The binder covers a mostly helical surface of an ADF-H domain-containing protein, along with neighbouring strand and loop residues. Threonines, a serine and several hydrophobic side chains share this patch with charged groups of both signs.

Target sequence: MESGIKVPQETIQVFNQMKLKKSCRYLILGISGDVVTVVNQGSGEVDELYDALPKDDCAFVLYDTGRYVVLFMYASPSAPTNSRTIYSTTKQTVEKSLEGSKVYKHLVEDKDEITEALKC

Starting minibinder, 64 residues: SKSRGELAFDALVEAVFANKSKRRVFRLSHNFMDIVQSKEYPSEIEKIQYKLAHIIFQRFMDAH

Computed backbone of the complex, before any changes:
């Protein structure tokens, strides 16, 4: 069961650069209209990532732990209900489109949970 | 016996009726949706529960 949101080739290519060329440590993805796009990326660690996350929305995050790239969903405690729903229903599409990412923890709401999601 | 998805739906409904926190209800809703989405062939019951879970979640969040 899918939400109808698509992951365009441009987004997949950015992920492949991260995975194969180590172009960044993290990617922040968002839903804009009916597509998943890159909202931000960087080479800092968890503190930089957390500062770059949306304050009032959800996001998908890909993070390179050095061993593998972890995928998780971030939901701000202030995220609107409809955003929580559309991101939750889109996560499997993102996971399937971004082959080679690891999903150990599925949903995080604060920095401590991000740190926990990365320990696997 | 109930499937993993049907058990996850039951946990969501229980939390809603027990008036648990928004955080707890959101996590249970997310977990249920993830289980059903991961299935190649969800059952007809699970498809109905998936639609109901969206309604239940929306109503709970709007009320709290």
């Amino acid at each position: 069961m899918e939400s109808g949101i698509k992951v365009p080739q441009e987004t997949i290519q950015v992920f492949n650069q991260m995975k194969l060329k180590k172009s960044c440590r993290y990617l922040i993805l968002g839903i804009s209209g009916d597509v998943v796009t890159v909202v931000n990326q960087g080479s800092g660690e968890v503190d930089e990532l957390y500062d770059a996350l949306p304050k009032d929305d959800c996001a998908f995050v890909l993070y390179d732990t050095g061993r593998y790239v972890v995928l998780f969903m971030y939901a701000s405690p202030s995220a609107p209900t409809n955003s929580r729903t559309i991101y939750s229903t889109t996560k499997q599409t993102v996971e399937k489109s971004l082959e080679g990412s690891k999903v150990y923890k599925h949903l995080v709401e604060d920095k401590d949970e991000i740190t926990e999601a990365l320990k696997c | 016996s109930k499937s993993r998805g049907e058990l996850a739906f039951d946990a969501l409904v229980e939390a809603v009726f027990a008036n648990k926190s928004k955080r707890r209800v959101f996590r249970l809703s997310h977990n249920f949706m993830d289980i059903v989405q991961s299935k190649e062939y969800p059952s007809e019951i699970e498809k109905i529960q998936y639609k109901l879970a969206h309604i239940i979640f929306q109503r709970f969040m709007d009320a709290h």

The binder meets the target with its second and third helices. All structures and binding effects described here are computed, not measured.

## Candidate 1: R23L and D34R

On binder helix 2, Arg23 forms salt bridges with target Glu109 and Glu113, and Asp34 with target Lys91. Replacing both sharply decreases predicted affinity. No reliable pose emerges, plausibly because leucine cannot pair with glutamate and arginine would repel lysine.

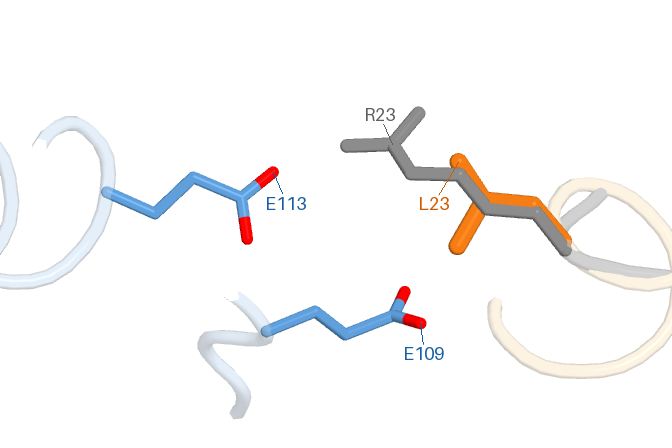
R23L laid onto the earlier pose near target Glu109 and Glu113, with the old side chain gray, the new one orange and target residues blue. Dashes in these pictures mark polar contacts in a single prediction; the discussion ignores those that don't recur across predictions.

## Candidate 2: H30D and F60W

Binder His30 hydrogen-bonds to target Ser88 and rests against Leu107, while Phe60, on binder helix 3, has no consistent target partner. The candidate comes out far behind in the prediction. Its placement is uncertain, and either mutation could be responsible.

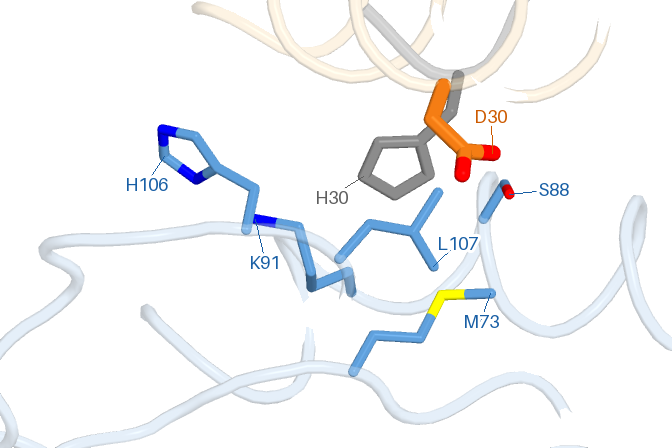
H30D overlaid on the earlier pose beside target Ser88 and Leu107.

## Candidate 3: D34S and Q37N

Binder Asp34 pairs with target Lys91; binder Gln37 hydrogen-bonds to the backbone of target Thr89 and touches Gln92. With both shortened, the modelled interaction gets much weaker. The binder finds no clear position, perhaps because these side chains no longer reach their partners.

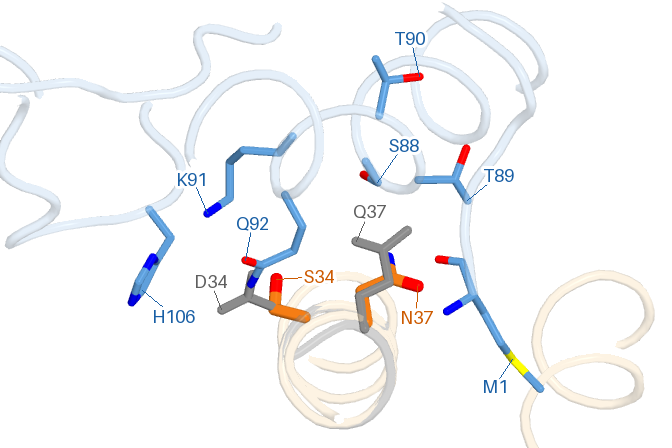
D34S and Q37N on the earlier pose, with target Thr89, Lys91 and Gln92.

## Candidate 4: H30D

Here binder His30, which contacts target Ser88 and Leu107, changes alone. Predicted affinity decreases greatly. This mutation is enough to unsettle the pose, probably by exchanging a ring for a negative charge beside a hydrophobic side chain.

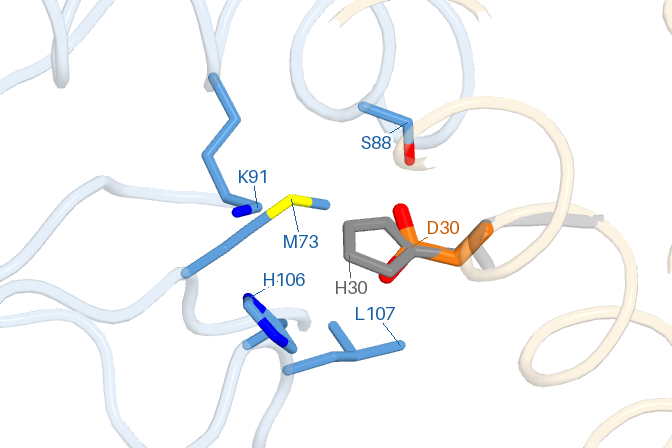
H30D superimposed on the earlier pose among target Met73, Ser88 and Leu107.

## Candidate 5: F26E and H54L

Binder Phe26 lies against target Ala75, Arg84 and Leu107, whereas His54, on binder helix 3, only grazes target Thr85 and Thr89. The pair comes out behind in the prediction, without a dependable pose. Burying glutamate in place of a ring is likely costly, though its effect is not isolated.

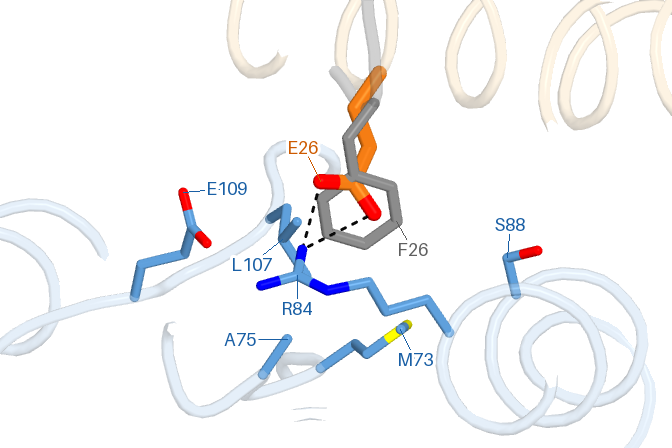
F26E near target Ala75, Arg84 and Leu107.

## Candidate 6: H54S

Serine replaces binder His54 at its faint contact with target Thr85 and Thr89. The modelled interaction becomes far weaker, and the binder's position is unresolved. A small polar side chain may leave too much space here.

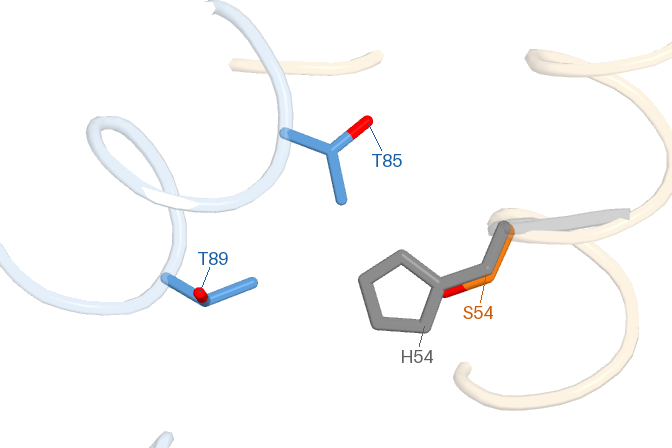
H54S laid onto the earlier pose by target Thr85 and Thr89.

## Candidate 7: H54L and M61L

Leucines replace binder His54, near target Thr85 and Thr89, and binder Met61, which leans on target Thr81 and Arg84. Predicted affinity decreases. Leucine may fit less well than flexible methionine, but with two mutations and no trustworthy pose, the cause remains open.

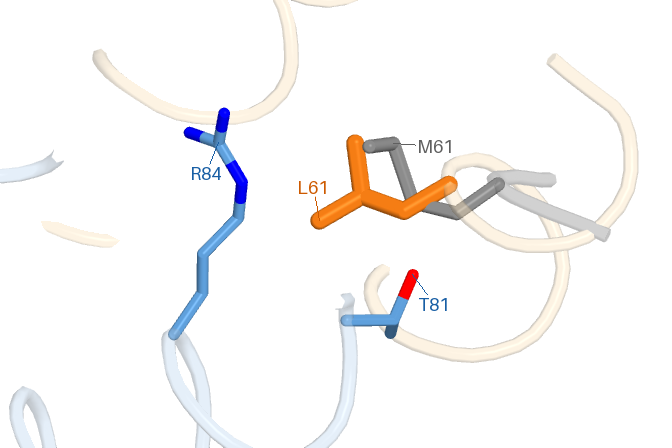
M61L beside target Thr81 and Arg84.

## Candidate 8: Q37V and H54N

Binder Gln37 hydrogen-bonds to the backbone of target Thr89, a residue that binder His54 also brushes. Changing both leaves the candidate far behind in the prediction, with no settled arrangement. Valine's inability to make that bond and asparagine's small polar side chain could each contribute.

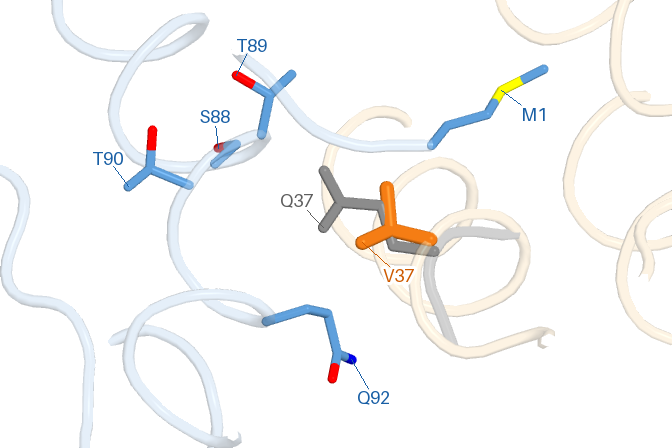
Q37V overlaid on the earlier pose near target Thr89 and Gln92.

## Candidate 9: H54I

Binder His54, just within reach of target Thr85 and Thr89, becomes isoleucine. Predicted affinity increases greatly, making this the best design so far.

Ile54 still only skims those threonines, so its own contacts do not explain the gain. Elsewhere, binder Gln58 now meets target Thr81, and binder Gln37 trades its bond to the Thr89 backbone for one to the Gln92 backbone. A branched hydrophobic residue may seat the helices better; the similar leucine appears only alongside other mutations, which could mask a benefit.

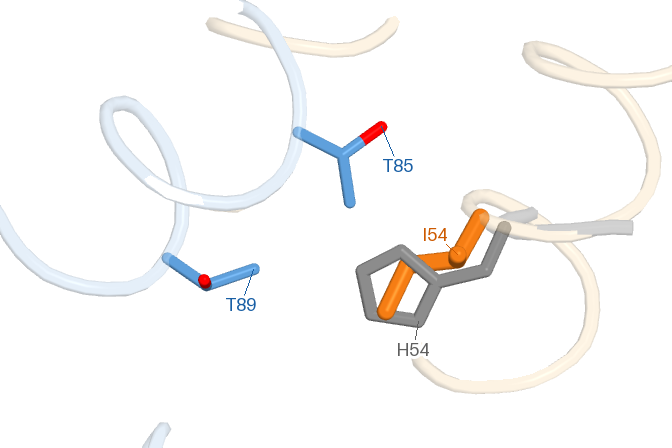
H54I with target Thr85 and Thr89.

## Candidate 10: M33I and Q37N

With H54I retained, binder Met33 touches target Ser88, while binder Gln37 hydrogen-bonds to the backbones of target Ser88 and Gln92. The modelled interaction gets much stronger, and both mutations are carried forward.

Ile33 spans target Ser88 and Thr89, and Asn37 bonds to the backbone of target Met1 while touching Gln92. Broader packing may help, but neither mutation can take sole credit. The contrast with candidate 3 suggests that the residues accompanying Q37N matter.

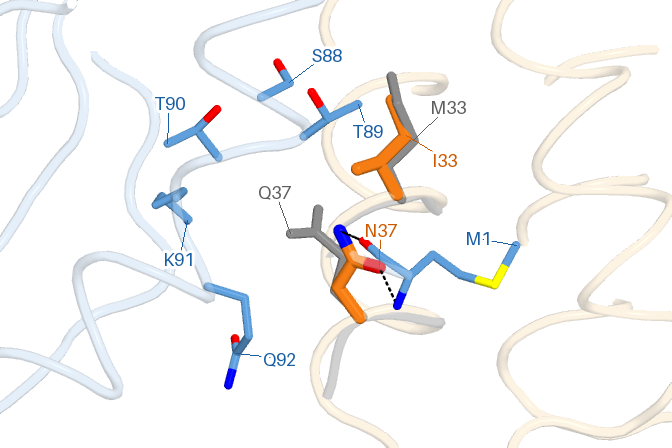
M33I and Q37N among target Met1, Ser88, Thr89 and Gln92.

## Candidate 11: N37F and S38Q

Binder Asn37 bonds to the backbone of target Met1, and binder Ser38 scarcely reaches target Gln92. This candidate falls far behind the best design so far in the prediction. Phe37 contacts target Met1, Glu2, Thr89 and Gln92, and Gln38 reaches target Lys105. The added packing may not compensate for losing the hydrogen-bonding amide at position 37.

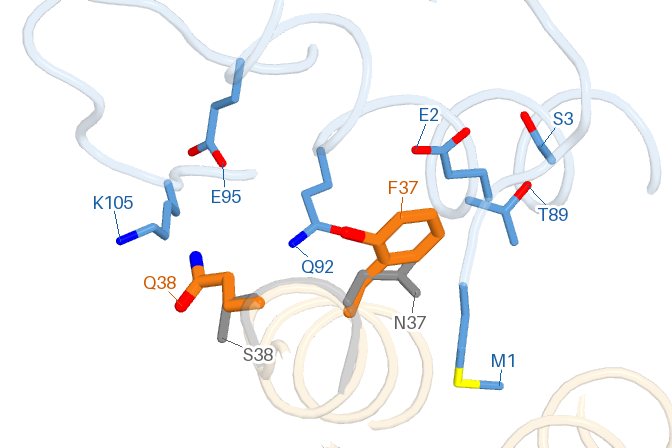
N37F and S38Q near target Met1, Glu2, Gln92 and Lys105.

## Candidate 12: I33Q and M61Y

Binder Ile33 covers target Ser88 and Thr89, and binder Met61 covers target Thr81 and Arg84. Mutating them brings a large decrease in predicted affinity. Tyr61 keeps both partners and adds a hydrogen bond to Arg84, but Gln33 retains only glancing contact. Lost packing at position 33 is a plausible cause, although tyrosine's bulk may also count.

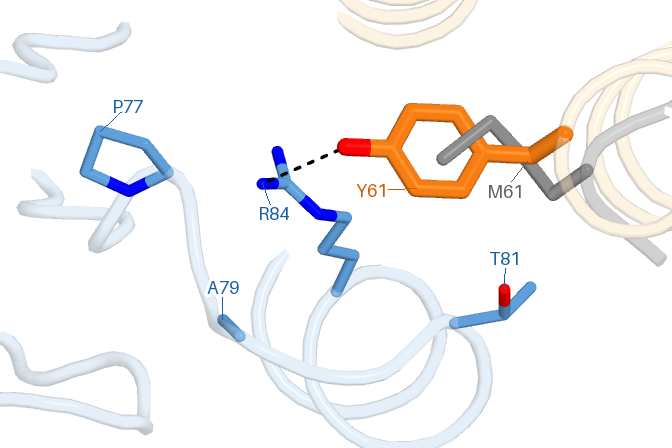
M61Y beside target Thr81 and Arg84.

## Candidate 13: R27K and F57Q

Binder Arg27 pairs with target Glu109 and Glu113 and bonds to the Leu107 backbone; binder Phe57 rests on target Thr81 and Arg84. The modelled interaction weakens greatly. Lys27 preserves arginine's contacts, whereas Gln57 exchanges the ring's packing for a hydrogen bond to target Thr85, and binder Met61 loses Arg84. This points to F57Q without isolating it.

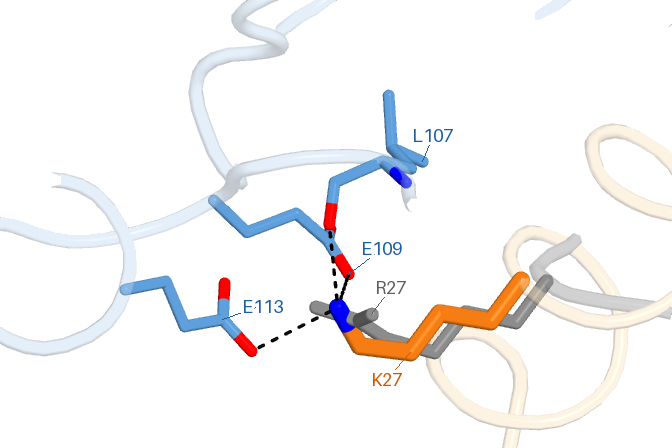
R27K with target Leu107, Glu109 and Glu113.

## Candidate 14: F26L and R27M

Binder Phe26 sits against target Ala75, Arg84 and Leu107, next to the salt bridges of binder Arg27. The double mutant finishes far behind in the prediction and cannot be placed reliably. Leucine may underfill the ring's space, and the lost charge could add to the cost.

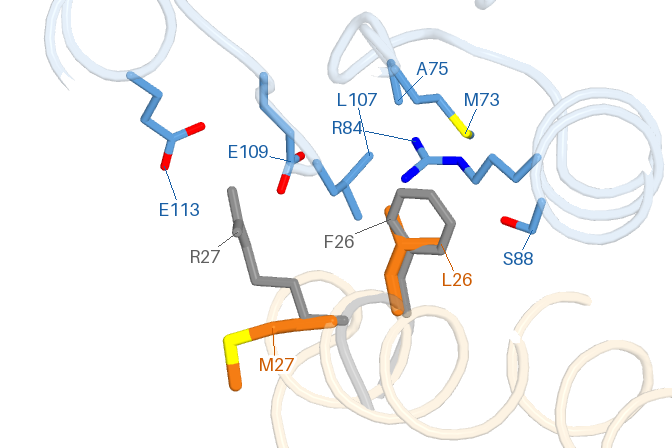
F26L and R27M on the earlier pose, near target Ala75, Arg84, Leu107 and Glu109.

## Candidate 15: S29F and S38G

On binder helix 2, Ser29 has no persistent target contact and Ser38 only brushes target Gln92. Predicted affinity increases, and both mutations join the best design so far.

Phe29 now rests on target Thr85, while Gly38 remains marginal. Binder Arg27 gains packing against target Leu107, and binder Asp34 a backbone hydrogen bond to target Gln92. The ring may fill unused space, though glycine's share is unknown.

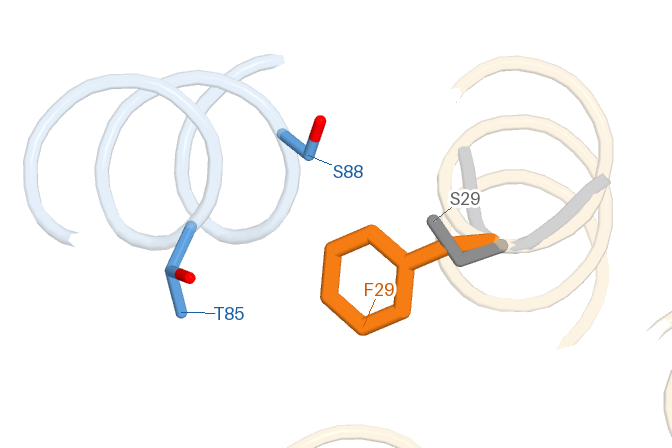
S29F beside target Thr85 and Ser88.

## Candidate 16: F26W

Tryptophan replaces binder Phe26 against target Ala75, Arg84 and Leu107. The modelled interaction gets weaker. Trp26 keeps those partners and reaches target Cys58, but binder Arg27 loses its packing against Leu107, suggesting that the larger ring disturbs its neighbours.

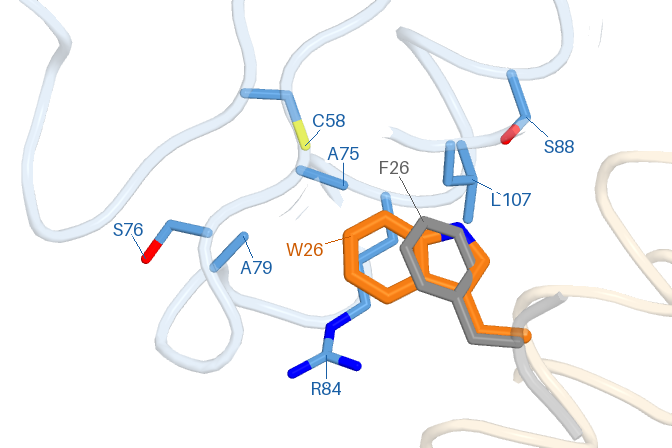
F26W among target Cys58, Ala75, Arg84 and Leu107.

## Candidate 17: R27N

Binder Arg27, engaged with target Leu107, Glu109 and Glu113, becomes asparagine. Predicted affinity is essentially unchanged, and the mutation is not kept. Asn27 loses the salt bridges and hardly meets Leu107. Binder Arg23, however, takes up a hydrogen bond to the Leu107 backbone, and binder His30 and Asp62 gain contacts with target Lys91 and Thr81 respectively, which may compensate.

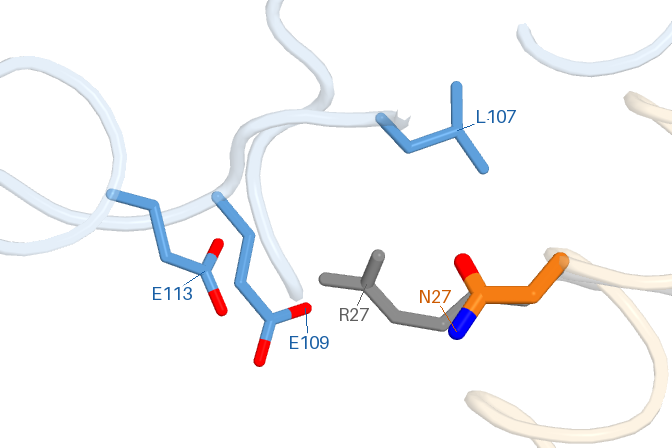
R27N near target Leu107, Glu109 and Glu113.

## The final design and what the target favors

Candidate 15 is the best overall and comes out far ahead of the start in the prediction. It carries S29F, M33I, Q37N, S38G and H54I.

Final sequence: SKSRGELAFDALVEAVFANKSKRRVFRLFHNFIDIVNGKEYPSEIEKIQYKLAIIIFQRFMDAH

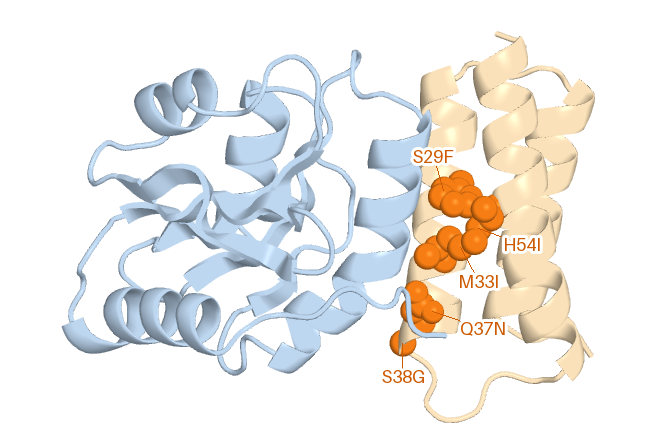
The final complex, with the target pale blue, the binder pale orange and side chains that differ from the start as orange spheres.

On binder helix 2, the predictions favor phenylalanine at 26 against target Ala75, Arg84 and Leu107, and histidine at 30 bonded to target Ser88. Hydrophobic Phe29 and Ile33 cover target Thr85, Ser88 and Thr89, and a small amide at 37 bonds to the Thr89 backbone in the final model, though all three choices rest on paired mutations. Complementary charges flank this core, with binder Arg23 facing target Glu109 and Glu113, and binder Asp34 facing target Lys91. Binder Arg27 appears replaceable, at least by asparagine.

On binder helix 3, the predictions favor isoleucine at 54 despite its light contact, with hydrophobic Phe57 and Met61 against target Thr81 and Arg84. They disfavor aspartate at 30, serine at 54 and tryptophan at 26, as well as combinations that put polar residues at packing positions or disrupt both flanking charge pairs. Extra contacts alone do not ensure higher predicted affinity.